# Antibody design against a DUF4376 domain-containing protein

The target, a DUF4376 domain-containing protein from Enterobacteriaceae: NVIFELDGHRWDAGKASQERLAPVVSVARAGALPEGFFWTDADNHDLPVDAAFLARLEAGMTQAMVLQGFRIHERQRQMKEEIAAMTDMKAIRAYTVGWGADE

The starting antibody Fv, numbered sequentially along each chain: VH: QVQLVQSGAEVKKPGSSVKVSCKASGGSFRYTGISWVRQAPGQGLEWMGWIMPTYGKTNYAQKFQGRVIITADESSNTAYMELNSLKSEDTAVYYCAKRLEPSSDDMESGNDNILDIWGQGTMVTVSS VL: DIVLTQTPLSLPVSLGDQASISCRSSQSNPILLIFLDYHWYLQKPGQSPKLLIYKVSNRASGVPDRFSGSGSGTDFTLKISRVEAEDLGVYFCSQTYGGTRVTFGAGTKLELK

Structure prediction before any mutation:
Amino acid sequence: NVIFELDGHRWDAGKASQERLAPVVSVARAGALPEGFFWTDADNHDLPVDAAFLARLEAGMTQAMVLQGFRIHERQRQMKEEIAAMTDMKAIRAYTVGWGADE
Amino acid sequence: QVQLVQSGAEVKKPGSSVKVSCKASGGSFRYTGISWVRQAPGQGLEWMGWIMPTYGKTNYAQKFQGRVIITADESSNTAYMELNSLKSEDTAVYYCAKRLEPSSDDMESGNDNILDIWGQGTMVTVSS
Amino acid sequence: DIVLTQTPLSLPVSLGDQASISCRSSQSNPILLIFLDYHWYLQKPGQSPKLLIYKVSNRASGVPDRFSGSGSGTDFTLKISRVEAEDLGVYFCSQTYGGTRVTFGAGTKLELK
Repeated sequence: NVIFELDGHRWDAGKASQERLAPVVSVARAGALPEGFFWTDADNHDLPVDAAFLARLEAGMTQAMVLQGFRIHERQRQMKEEIAAMTDMKAIRAYTVGWGADE
Repeated sequence: QVQLVQSGAEVKKPGSSVKVSCKASGGSFRYTGISWVRQAPGQGLEWMGWIMPTYGKTNYAQKFQGRVIITADESSNTAYMELNSLKSEDTAVYYCAKRLEPSSDDMESGNDNILDIWGQGTMVTVSS
Repeated sequence: DIVLTQTPLSLPVSLGDQASISCRSSQSNPILLIFLDYHWYLQKPGQSPKLLIYKVSNRASGVPDRFSGSGSGTDFTLKISRVEAEDLGVYFCSQTYGGTRVTFGAGTKLELK
């Protein structure tokens, strides 16, 4: 459900949309895109498209998914650091309370 | 629900032109494609062409290229089909049709011109 | 140009019969198959065509489950498990190509014996 903007339209960048688009881009690069071809945006608006636009759309979908993956990875790293900090605080408190802190 | 209402029947002489209108109500069609399809008496269906009203982009069947002009007026939510140089073979019922809109459960239909909503048809008779 | 061949062109039936209508496309290029899809329309006497089946096997809104579509490649079939009087009329197969172009078969008239 990742959405991105291209040429004033909102587009779905999900895995299903990328899988549907990929073979179309390949055929379009080979010059076999049917005349009058269109693609429908996330708001159910049809857009007339050509091979150049479809290539940009595919690149945009890929970039949106890469950026989403990076944000998830960064959040996971932040969460790991927060958990580690909590563990350190618990260890510091145990040491402060008890002599020899073998707990 | 979108409904398509077409202009009334017409009788034309060979060599003249006809312009049939198709008005949408109960919804918008300007962001989706509108097709024109004809049916000669006792015959099958023949796709003539398509328009994307927002962009004025058209695509015509080869048989009608050069004789058909499809236009749209977004302000009146109306599409038009004009057929020039009429012949007796052009006697037919002319339909407008709006493509099936995708739903959240069926995004696959989003790039196919599946004809869902049809007008009532307009009889055009070409006779001398 | 894509040609759709429907068989039979006339299908006389009794009410309650099973009915089967075939549609064959002249387009067989596997690369172009990604742009092709197949649909069925019913036109009752005096009425506009009505979408029945889209994308091979999906029933349009309000279409009874006695209608089913199947097929692959260039060969497609519409089946009616138990014909009712309201099913009589002309059935057209249709092919979409490239998102805008639409082709129709010649039609199959489903009529009483």

All structures and binding effects here are computed predictions, not measurements.

## Design 1

Problem: With the starting antibody as the baseline, what do light F35L in CDR-L1 and light G98A in CDR-L3 do?

Solution: They are predicted to impair binding. Light Phe35 originally lies against a hydrophobic target patch of Val24, Val27, Leu33, Pro34 and Phe37, while light Gly98 skims the target's Pro34–Phe37 loop. Leucine may fit the patch less well, or alanine may crowd the loop, but the variant's pose is too uncertain to tell.

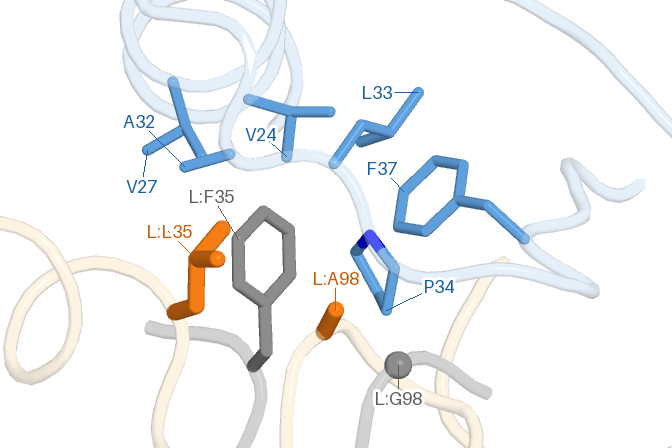
Light F35L and G98A near target Val24, Val27, Pro34 and Phe37, with old side chains gray, new ones orange and target residues blue. In every panel, a dashed line is a polar contact in that particular model; the text follows the consensus of the predictions, so the two can differ.

## Design 2

Problem: How do heavy K57S in CDR-H2 and heavy R99F in CDR-H3 fare?

Solution: The result is a large predicted loss. In the baseline, heavy Lys57 touches target Pro48, and heavy Arg99 meets target Phe38, hydrogen-bonds to Thr40 and forms a salt bridge with Asp46. No reliable pose emerges, but phenylalanine can supply neither polar interaction, a plausible cause.

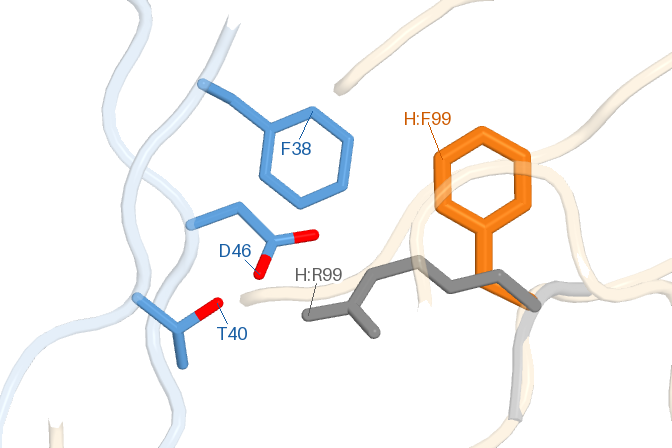
Heavy R99F, laid onto the earlier pose, beside target Phe38, Thr40 and Asp46.

## Design 3

Problem: What follows from heavy E101L and M107S, both in CDR-H3?

Solution: This is a better predicted binder and becomes the baseline. Heavy Glu101 has no stable contact, whereas leucine settles against target Asn44. Heavy Met107 brushes target Arg20 and Asn44; serine brushes only Arg20. Added packing and less negative charge near an acidic target stretch may help, though neither edit is tested alone.

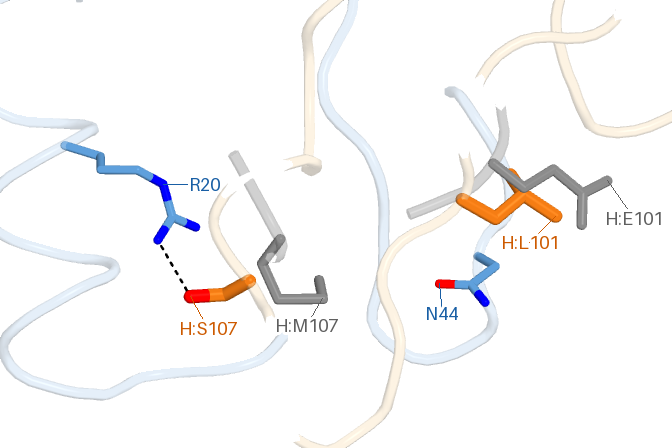
Heavy M107S and E101L with target Arg20 and Asn44.

## Design 4

Problem: What happens with heavy P102R in CDR-H3 and light T100S in CDR-L3?

Solution: The pair brings a predicted gain and is carried forward. Heavy Arg102 keeps proline's backbone hydrogen bond to target Asn44, adding a salt bridge with Asp12 and a hydrogen bond to the Asp41 backbone. A long, positive side chain seems suited to this acidic area. Light residue 100 trades packing on target Gly36 and Phe38 for a backbone bond with Gly36, and may also contribute.

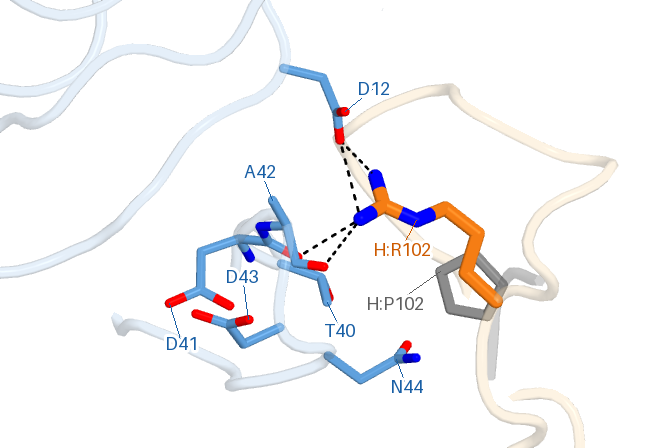
Heavy P102R near target Asp12, Asp41 and Asn44.

## Design 5

Problem: How does the antibody respond to heavy Y55K in CDR-H2 and light Y97R in CDR-L3?

Solution: Predicted binding weakens, so both are dropped. Heavy Tyr55 covers target Leu47 and Pro48, but lysine retains only Pro48. Light Tyr97 rests on target Pro34, which arginine hardly reaches. Flat rings probably cover these nonpolar residues better than flexible, charged chains do.

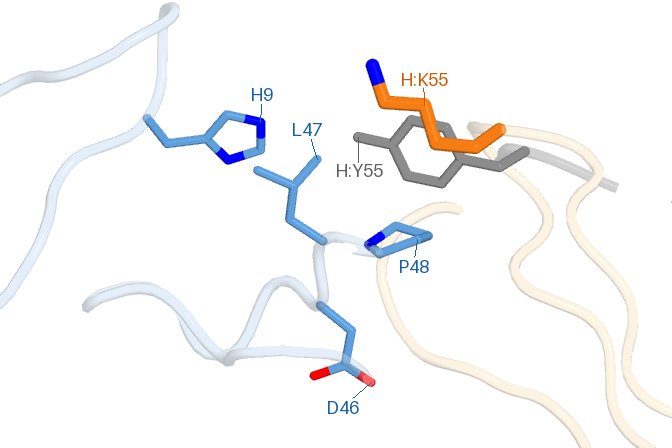
Heavy Y55K beside target Leu47 and Pro48.

## Design 6

Problem: What is the effect of heavy R99T and R102K in CDR-H3?

Solution: They are predicted to impair binding severely. Heavy Thr99 loses arginine's hold on target Phe38, Asn44 and Asp46. Heavy Lys102 stays positive, yet gives up the bonds to target Asp12 and Asp41 and only grazes Asn44. Arginine's reach and multiple hydrogen-bond donors may matter beyond its charge.

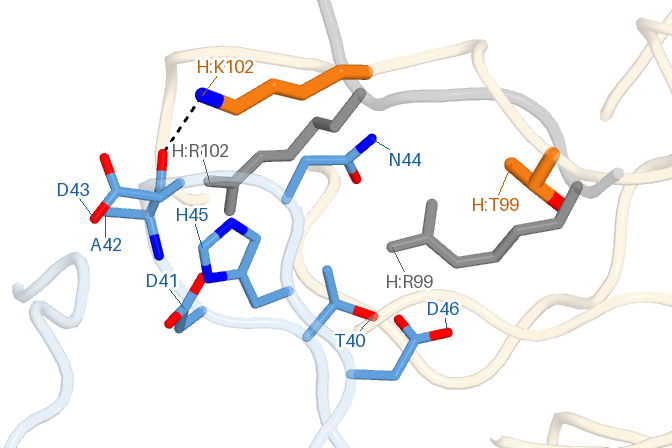
Heavy R102K and R99T near target Asp41, Asn44 and Asp46.

## Design 7

Problem: Where do heavy E108Y in CDR-H3 and light Y97F in CDR-L3 lead?

Solution: Predicted binding is about the same, and the baseline stays. Heavy Glu108 touches target Ala16 and forms a salt bridge with Arg20; tyrosine does neither, so that bridge appears dispensable. Light Phe97 still sits on target Pro34, suggesting that the hydroxyl is unnecessary.

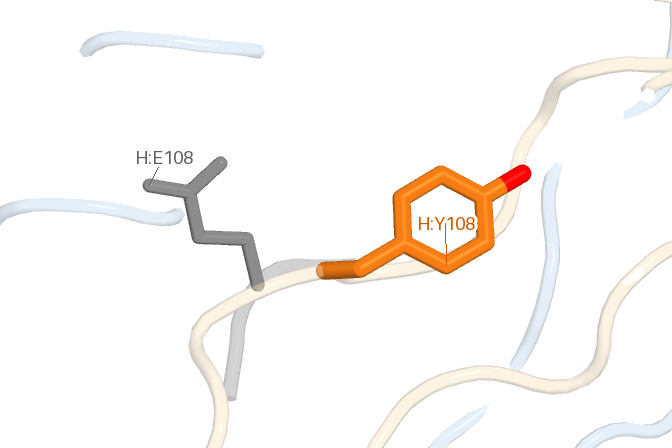
Heavy E108Y, with the old binder laid onto the new pose and no target residue close enough to draw.

## Design 8

Problem: What comes of heavy Y31S in CDR-H1 and light G99L in CDR-L3?

Solution: This design is a poorer predicted binder. Heavy Ser31 preserves tyrosine's contact with target His45 and its backbone bond with Asp46. Light Leu99 presses on target Phe37, which glycine only skims, while neighboring light Ser100 loses its backbone bond with target Gly36. Leucine may disturb the loop, or serine may cover His45 less fully.

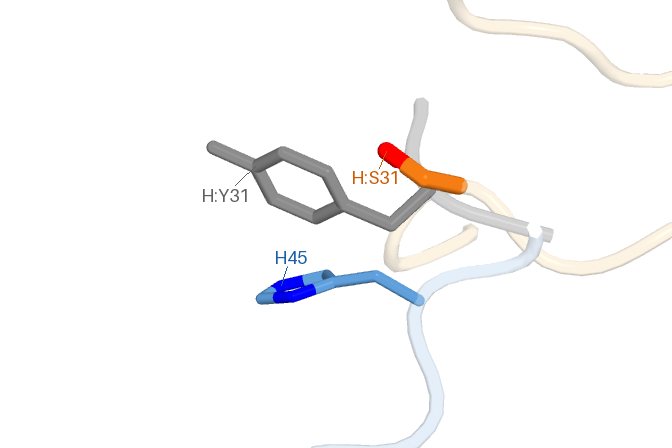
Heavy Y31S beside target His45.

## Design 9

Problem: What do heavy G110Q in CDR-H3 and light F35M in CDR-L1 do?

Solution: Predicted binding hardly moves, and neither is kept. Heavy residue 110 remains in glancing contact with target Trp39 and Thr40. Light Met35 holds target Val24, Val27 and Pro34 but lets go of Leu33 and Phe37. Flexible methionine may adapt to the patch better than the branched leucine of design 1, though the accompanying edits differ.

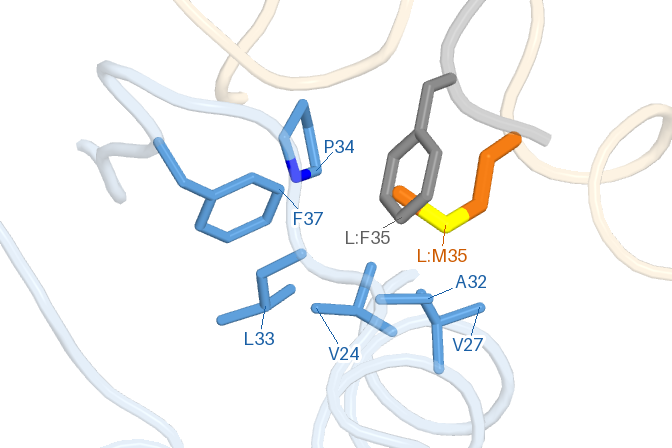
Light F35M near target Val24, Val27, Leu33, Pro34 and Phe37.

## Design 10

Problem: How do heavy R99G and S109Q in CDR-H3 fare?

Solution: A large predicted loss follows. Heavy Gly99 has no side chain to reach target Asp46. Heavy Gln109 loses serine's backbone bonds to target Ser17 and Arg20 and its packing on Trp39, and heavy Arg102 releases target Asp12 and Asp41. Every replacement of Arg99 so far accompanies a steep predicted drop, making it the main suspect.

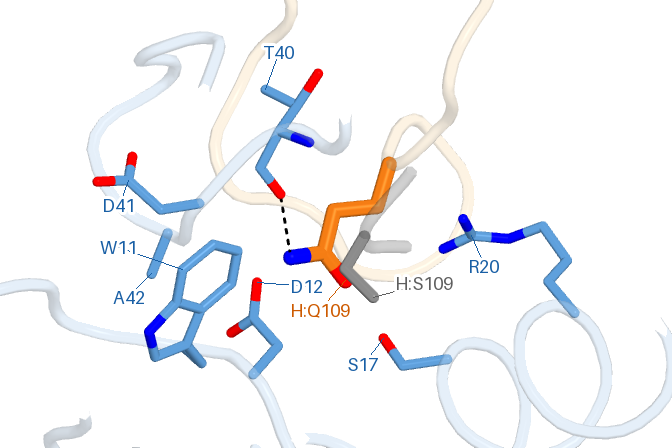
Heavy S109Q near target Ser17, Arg20 and Thr40.

## Design 11

Problem: What happens with heavy S104K and S109G in CDR-H3?

Solution: The predicted effect is neutral, so the baseline stands. Heavy residue 104 has no lasting contact as serine or lysine. Heavy Gly109 merely brushes target Arg20, Trp39 and Thr40, so serine's backbone bonds and packing appear expendable.

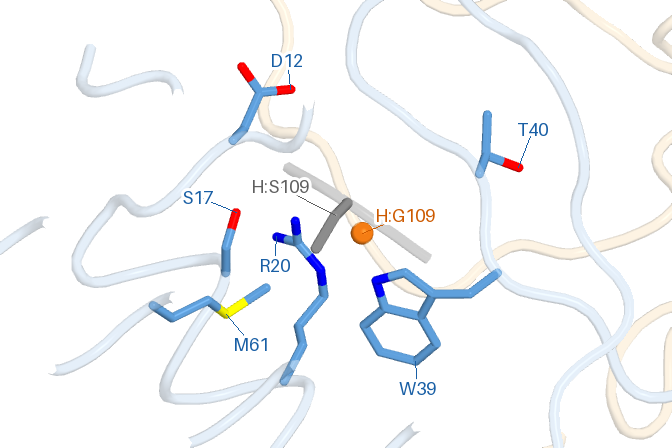
Heavy S109G near target Ser17, Arg20 and Trp39.

## Design 12

Problem: What follows from heavy Y31L and T32M in CDR-H1?

Solution: Together they are predicted to impair binding. Heavy Leu31 touches target Asn44 and His45 but lacks tyrosine's backbone bond with Asp46, and heavy Gly33 loses its bond to Asp46 too. Heavy Met32 gives up threonine's faint contacts. The loop's backbone probably shifts out of alignment with this target strand.

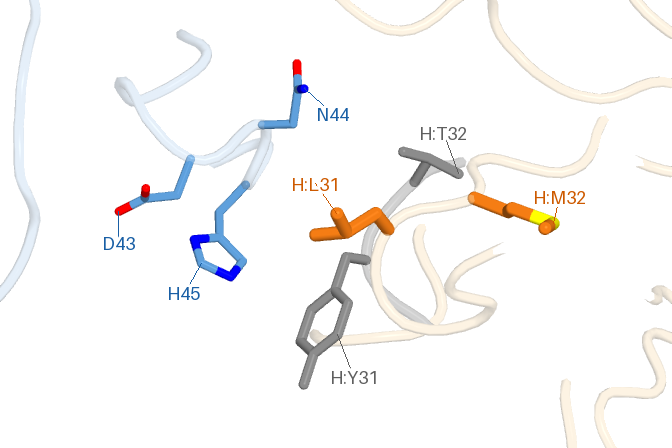
Heavy Y31L and T32M near target Asn44 and His45, with the old binder laid onto the new pose.

## Design 13

Problem: What is the effect of heavy L101S and R102F in CDR-H3?

Solution: The antibody becomes a poorer predicted binder. Heavy Ser101 scarcely reaches target Asn44, where leucine fits closely. Heavy Phe102 keeps the backbone bond to Asn44 but cannot reproduce arginine's bonds to target Asp12 and Asp41. Either loss could be responsible.

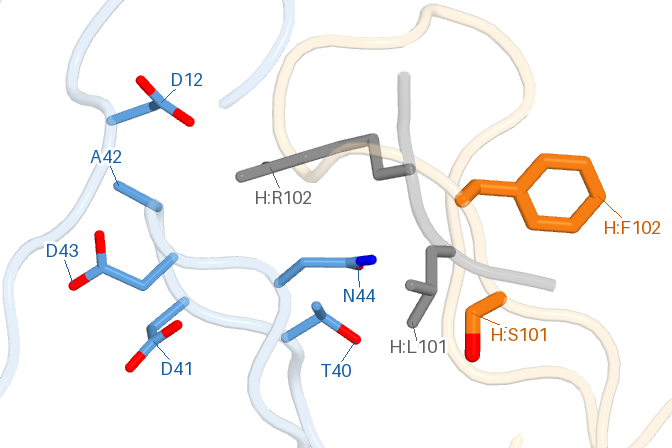
Heavy R102F and L101S near target Asp12, Asp41 and Asn44.

## Design 14

Problem: Where do heavy G33A in CDR-H1 and heavy S109G in CDR-H3 lead?

Solution: They are predicted to improve binding and are kept. Heavy Ala33 retains the backbone bond to target Asp46, which heavy Thr32 now packs against. Heavy Gly109 still bonds to target Ser17 but loses Arg20 and Trp39. Since S109G is part of the neutral design 11, alanine steadying CDR-H1 is a plausible but unproven explanation.

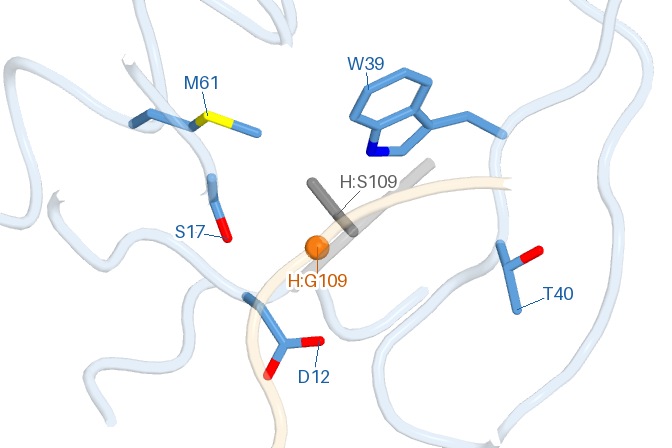
Heavy S109G near target Ser17, Trp39 and Thr40.

## The resulting antibody

Design 14 is the best overall, carrying heavy G33A, E101L, P102R, M107S and S109G, plus light T100S. It is a far better predicted binder than the start, with a moderately confident interface.

Its sequence: VH: QVQLVQSGAEVKKPGSSVKVSCKASGGSFRYTAISWVRQAPGQGLEWMGWIMPTYGKTNYAQKFQGRVIITADESSNTAYMELNSLKSEDTAVYYCAKRLLRSSDDSEGGNDNILDIWGQGTMVTVSS VL: DIVLTQTPLSLPVSLGDQASISCRSSQSNPILLIFLDYHWYLQKPGQSPKLLIYKVSNRASGVPDRFSGSGSGTDFTLKISRVEAEDLGVYFCSQTYGGSRVTFGAGTKLELK

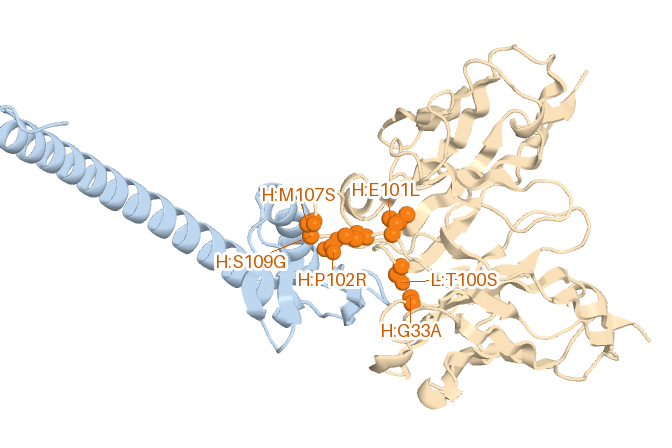
The final complex, with the target pale blue, the binder pale orange and side chains that differ from the start as orange spheres.

## What this target wants

The predictions most clearly favor arginine at heavy 99, paired with target Asp46, and a CDR-H1 whose backbone bonds to that same residue from heavy 31 and 33. They also favor leucine at heavy 101 and arginine at heavy 102, although in the final model Leu101 has no steady contact and Arg102 bonds to the target's Ala42 backbone instead of Asp12.

On the nonpolar surfaces, they favor tyrosine at heavy 55 over target Leu47 and Pro48, an aromatic ring at light 97 on Pro34, and phenylalanine or methionine at light 35 against Val24, Val27 and Pro34. Heavy 104 and 108–110 appear more tolerant.

Because edits come in pairs, individual effects remain inferences. Still, the predictions argue against replacing either heavy-chain arginine discussed here, swapping the interface tyrosines for charged residues, enlarging light Gly98 or Gly99, and pulling CDR-H1 away from target Asp46.